The target is the ribonuclease VapC from Actinomycetota: MIRYLVDSSLWIPILRGDADVKQRLSMLANAPASFVTCGPVQAELAAGRNERNSRAIDAIVRGLPSLALPSADSFIHAGELFAQARAARTPVRGIMDCLTALIAGAHRDVILIHRDKDFDSLGALHDFGAESWR

The starting binder is a nanobody, numbered sequentially along its chain: DVQLVESGGGLVQPGGSLRLSCAASGDSISNFLMGWYRQAPGKQRELVATIRRDGNKYYADSVKGRFTISRDNAKNTVYLQMNSLRPEDTAVYYCNAQKSFYYGNHPSYWGQGTLVTVSS

Here is the predicted structure of the unmutated complex.
Amino acid sequence: MIRYLVDSSLWIPILRGDADVKQRLSMLANAPASFVTCGPVQAELAAGRNERNSRAIDAIVRGLPSLALPSADSFIHAGELFAQARAARTPVRGIMDCLTALIAGAHRDVILIHRDKDFDSLGALHDFGAESWR
Amino acid sequence: DVQLVESGGGLVQPGGSLRLSCAASGDSISNFLMGWYRQAPGKQRELVATIRRDGNKYYADSVKGRFTISRDNAKNTVYLQMNSLRPEDTAVYYCNAQKSFYYGNHPSYWGQGTLVTVSS
């Protein structure tokens, strides 16, 4: 059974009313699959909280199983991955996507779904399951 | 564990072509993110190209349009076709295999390298 780690790059459009992303995500829910989150995604969603979206964000942040970082060293590894992306001349905008990629890569049955070019860049450097919705 | 052996390096004139091969043993390359890196004298090792388990490819800007990475899972071999070679492509080329499911460590396997010299 596949566990889909849904990146904030998909959640944010859904919260803003993007029916196409919402419907595509709903079609995955009809498969033998489940949805998970992780700390970096939870943090990004919480940072965008307001009176209109508060209940929807709570349903995601508190209602989905949250995958943990593999170890305390994962913060060092995220910094190294960020630096590797810069050295490869495909820099990413922040370390949060590096943490998300490391979490996804720790689980053979996890596929990160996203529409963020930074995960395409990280996929060149780190082995994790990913599906781009760009 | 996987062992990687590169071949196909050599001396070539600018504008020429070479095909590098990376033969793997000990495990199937279908389980890995495979890649080519290079290191010129006095410089840091840099990424050239990768090919993911699903077949998606990445190329450094300096080689895009000139180099092609491919894999043949049946032969357990990864290739780098290098066309329109330039003196700046002179380096030792390394094959890399990556698998990130490893607890506590990020397992990465390297070949010994093959020298490519582009000189007029």

All structures here are computed, and every effect on binding is estimated from those models rather than measured.

The first trial makes the mutation Y103F in the binder's CDR3. Carrying it, the binder forms a predicted interaction that about matches that of the starting design, which remains the baseline. The tyrosine only grazes target P70, and the phenylalanine only grazes target A106, so the hydroxyl appears to contribute little.

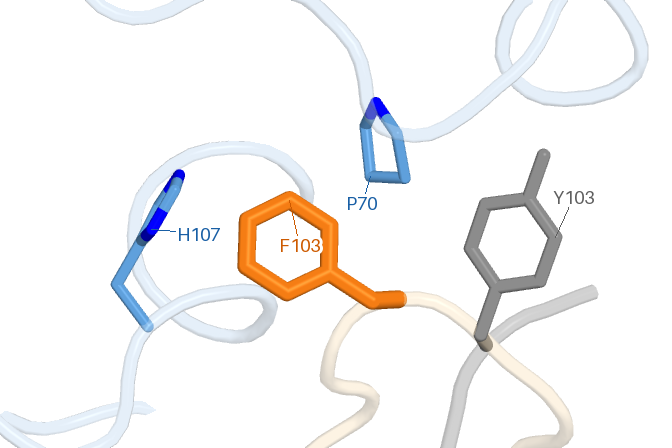
Y103F near target P70 and H107, with the old side chain in gray, the new one in orange and target residues in blue. Here and below, any dashes link polar atoms that lie close in one sampled model; the description keeps to bonds found in a majority of the models.

Relative to the baseline, Y58Q in CDR2 is predicted to strongly disfavor complex formation. The tyrosine donates a hydrogen bond to the backbone of target A88 and rests against T90 and A124. With glutamine, the binder cannot be placed reliably, leaving no new contacts to examine. Presumably a flexible amide cannot replace the ring's reach and broad surface.

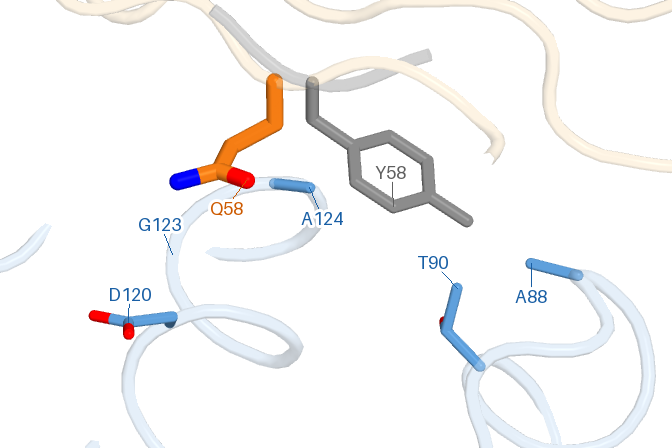
Y58Q with target A88, T90, D120, G123 and A124.

The expected effect of S100A, in CDR3, is that binding gets neither much stronger nor much weaker. Serine lies against target G105 and D127 and hydrogen-bonds to their backbones, whereas alanine keeps only the packing with D127. Those bonds therefore seem dispensable when the replacement is small. The baseline retains serine.

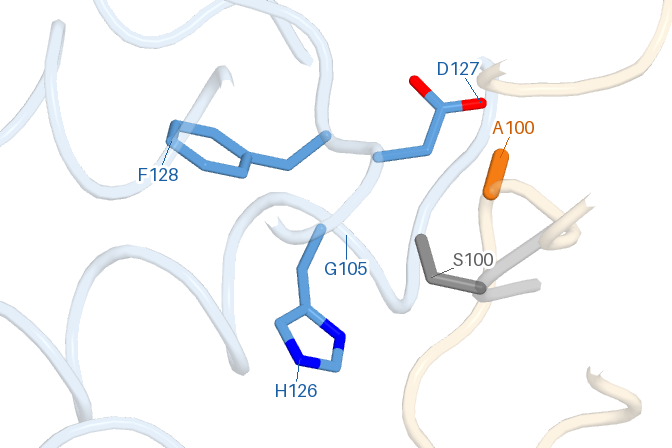
S100A with target G105, H126, D127 and F128.

Once H106Q is introduced in CDR3, the modelled interaction strengthens. Histidine has no consistent partner on the target. Glutamine settles against target H126 and D127, hydrogen-bonding to the side chain of the former and the backbone of the latter, while binder S100 gains bonds to target R108 and D127. A flexible amide that both donates and accepts hydrogen bonds plausibly suits this polar loop better than a rigid ring. H106Q joins the baseline.

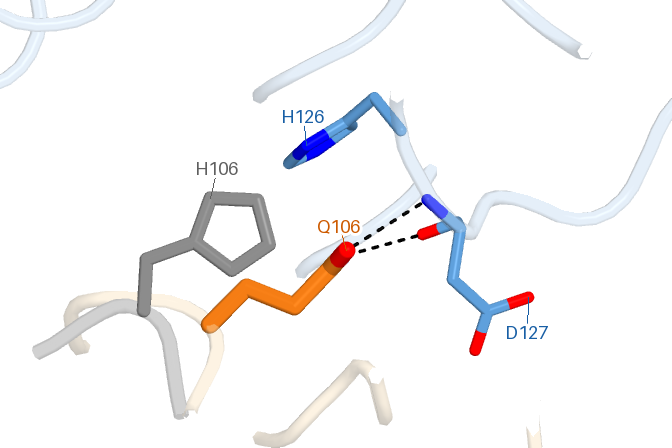
H106Q with target H126 and D127.

For Y102P, also in CDR3, the prediction is a large improvement. Tyrosine brushes target A106 and R108 and proline brushes only A106, so direct contact does not explain the gain. Next door, however, binder F101 forms a backbone-to-backbone hydrogen bond with target G105 and gains packing against A106 and H107. Proline restricts the backbone and may hold the loop in a shape that presents F101 well. Although binder S100 loses its recently gained bonds and Q106 its bond to the target D127 backbone, Y102P is carried forward.

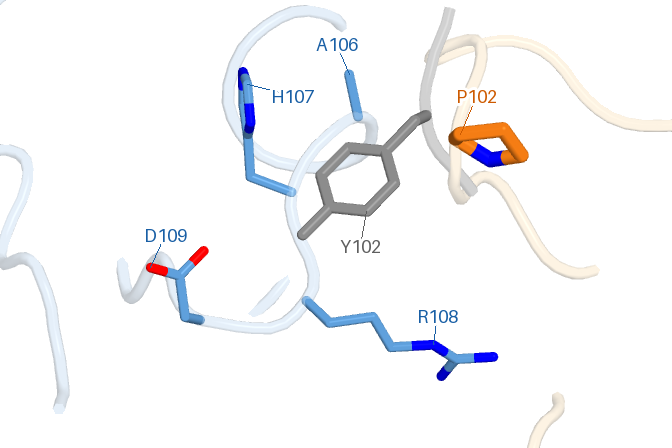
Y102P with target A106, H107, R108 and D109.

The next trial changes the same position with P102R, and the binder's computed hold on the target becomes much looser. In place of proline's light contact with target A106, arginine presses against target R108, bringing positive charges together. Binder F101 also loses its packing with target H107 and R108. Repulsion and the loss of proline's restraint could both contribute, and proline stays.

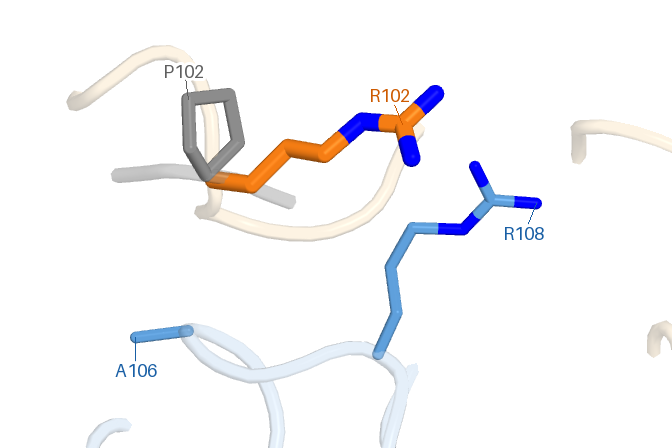
P102R with target A106 and R108.

Carrying Y103D, the binder forms a predicted interaction stronger than that of the baseline. Both residues are peripheral: tyrosine skims target P70 and A106, and aspartate skims P70 and S71. Elsewhere, the backbone of binder G104 gains a hydrogen bond to target H77, and binder Q106 bonds to the backbones of target L125 and D127, while binder F101 gives up the contacts it gained with Y102P. Since phenylalanine changed little here, exchanging the ring for a small, charged group may be what lets the loop resettle. The baseline now holds H106Q, Y102P and Y103D.

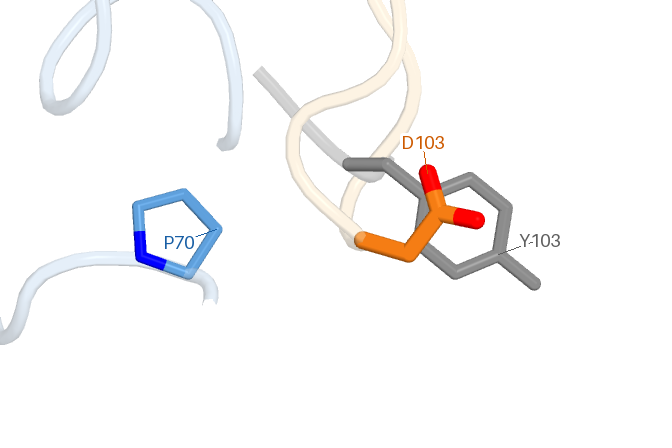
Y103D with target P70.

Relative to this baseline, S100F seems in the model to greatly disfavor complex formation. Serine fits against target G105 and D127 and hydrogen-bonds to D127. Phenylalanine instead leans on target H126 and D127, and the whole binder shifts. Binder R52 gains a salt bridge to target D127 but leaves G123, and binder D103 approaches the like-charged target D73. Given that alanine was tolerated, the site probably has room only for a small residue.

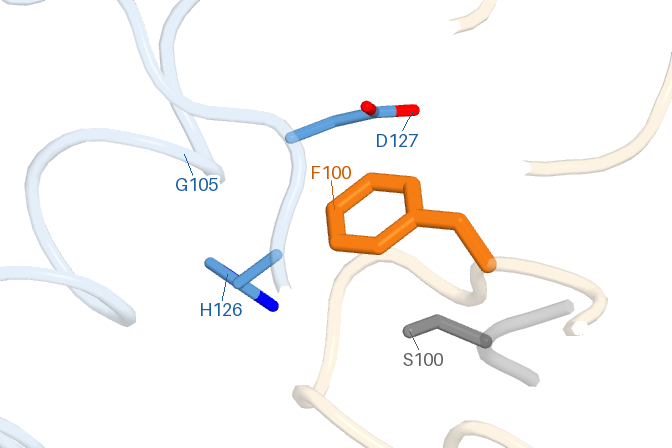
S100F with target G105, H126 and D127, the old binder laid onto the new pose.

The expected effect of L33K, in CDR1, is that binding gets much weaker. Leucine nestles against target L125, H126 and D127. Lysine reaches all of these and A124 as well, but binder R52 loses its hydrogen bonds to the backbones of target G123 and F128. The wider contact apparently cannot pay for placing a positive charge, with no salt bridge, at a site that suits a hydrophobic group.

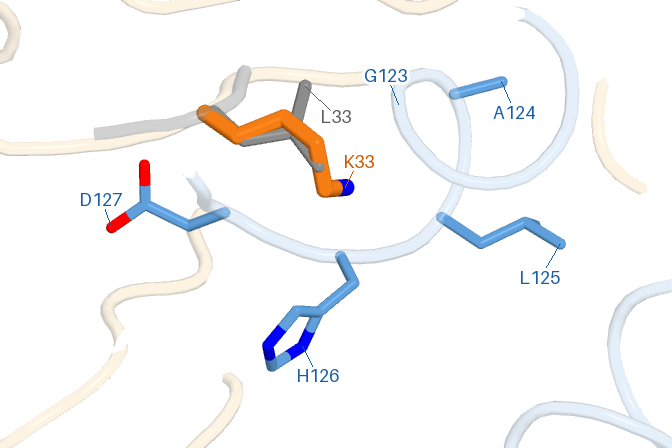
L33K with the target stretch from G123 to D127.

Once R53S is introduced in CDR2, the modelled interaction weakens sharply. Arginine lies along target D127 and forms a salt bridge with it, despite the nearby positive charge of target R108. Serine still hydrogen-bonds to D127, but the charge pairing is gone, and binder R52 and S100 lose some contacts too. The salt bridge appears to be worth more than relief from the neighboring like charge.

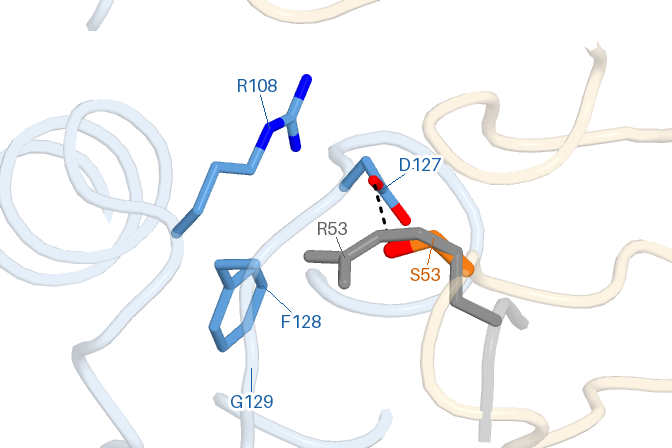
R53S with target R108, D127, F128 and G129.

For L33I, the prediction is a large setback. Isoleucine keeps leucine's contact with target H126 and D127 but loses L125. The binder moves, bringing its framework residues E46 and L47 against target R89 and A88 respectively, while binder R53 loses its packing with target D127. Because the isomers are similarly hydrophobic, shape is the likely issue: isoleucine branches closer to the backbone.

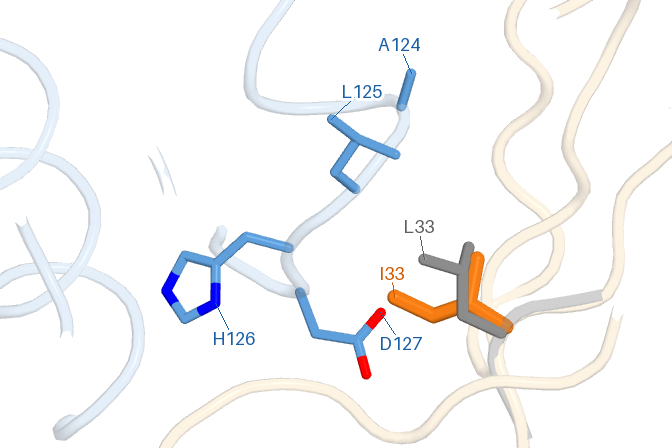
L33I with target A124 through D127, the old binder laid onto the new pose.

With L33P, the binder's computed hold on the target is far looser. Where leucine covered target L125 through D127, the proline variant yields no dependable arrangement of the complex. Proline lacks leucine's reach and may also distort the binder's backbone. Together with lysine and isoleucine, it suggests a site that needs both the shape and the nonpolar character of leucine.

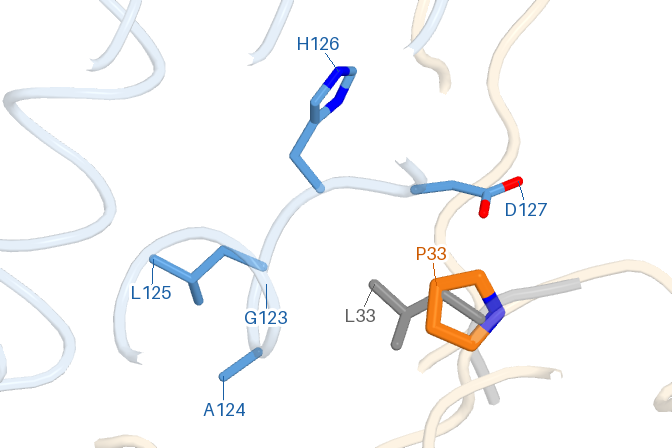
L33P with target G123 through D127.

Carrying Q98M in CDR3, the binder forms a predicted interaction weaker than that of the baseline. Glutamine makes only glancing contact with target L125 and D127, whereas methionine sits firmly against L125. Yet binder R52 loses its bond to target G123, binder S100 parts from target G105, and binder D103 comes near the negative target D73. These costs may outweigh the added packing and the new hydrogen bonds from the binder's backbone to target S74 and D127.

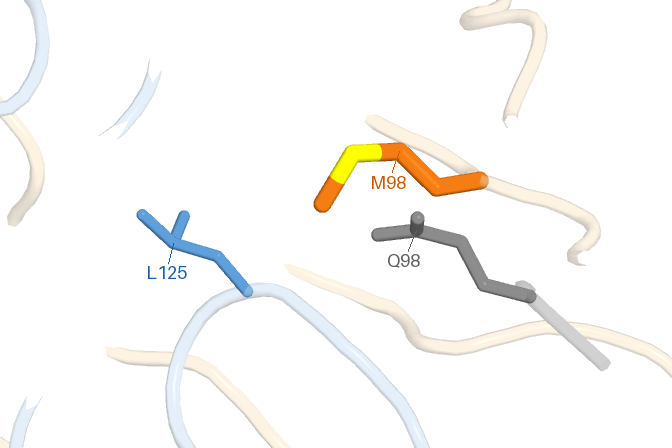
Q98M with target L125.

Relative to the baseline, R52V in CDR2 is predicted to heavily disfavor complex formation. Arginine lies against target G123 and hydrogen-bonds to the backbones of G123 and F128. Valine's short, nonpolar side chain can form no such bridge, which is a plausible cause, although the variant's placement is too uncertain to reveal its contacts.

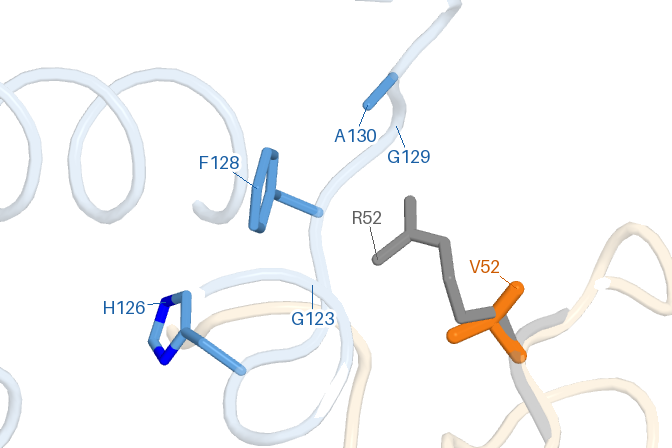
R52V with target G123, H126, F128, G129 and A130, the variant laid onto the earlier design's pose.

The expected effect of N31T, in CDR1, is that binding stays about the same. Asparagine and threonine alike sit at the fringe, just reaching target R108 and D127. Binder Y58 regains contact with target A88 and T90, and binder S100 bonds to target H126, but these additions bring no evident benefit, and the mutation is not kept.

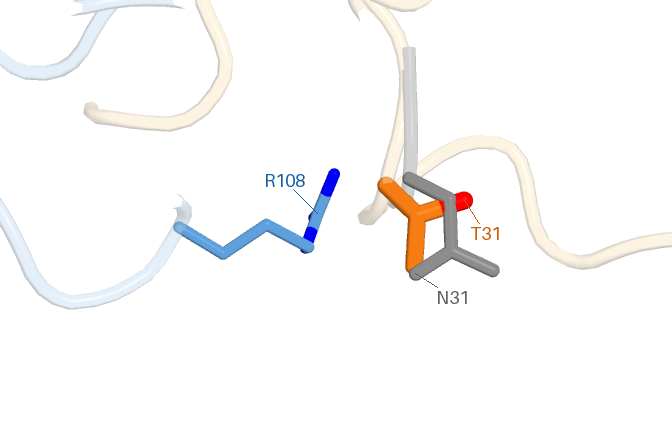
N31T with target R108.

The best design carries Y102P, Y103D and H106Q. Its complex is modelled with confidence, and it is predicted to bind far better than the starting nanobody.

Its sequence is: DVQLVESGGGLVQPGGSLRLSCAASGDSISNFLMGWYRQAPGKQRELVATIRRDGNKYYADSVKGRFTISRDNAKNTVYLQMNSLRPEDTAVYYCNAQKSFPDGNQPSYWGQGTLVTVSS

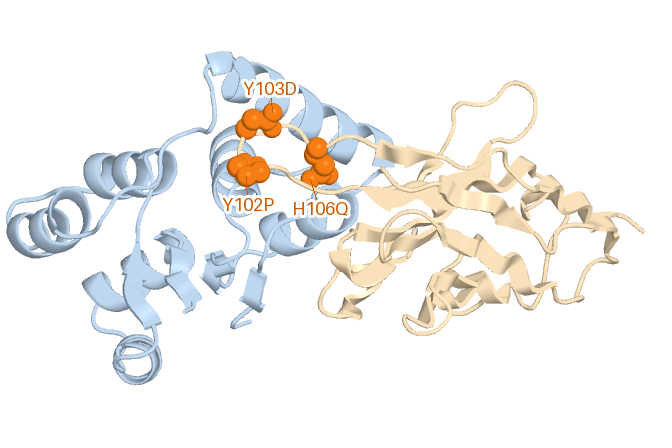
The whole final complex, with the target in pale blue, the binder in pale orange and the side chains that differ from the start as orange spheres.

The predictions favor a binder that grips the target from G123 to F128, where a helix ends in a loop offering backbone hydrogen bonds and the charge of D127. On the binder, position 33 calls for leucine against target L125 through D127, position 52 for a long hydrogen-bond donor such as arginine, position 53 for a positive charge to pair with target D127, and position 58 for tyrosine against target A124. Binder T50 and L47 also touch the target, at A124 and A88 respectively, but were not varied.

In the binder's CDR3, the models favor glutamine over methionine at 98, a small residue at 100, proline at 102, aspartate over an aromatic ring at 103, and glutamine at 106 to bond with target L125 through D127. Positions 102 and 103 scarcely meet the target and probably act through the shape of the loop. The changes to avoid are bulk at binder position 100, a positive charge at 102 beside target R108, and shorter side chains at binder positions 52, 53 and 58. At 33, even the conservative exchange of leucine for isoleucine is predicted to cost much of the binding.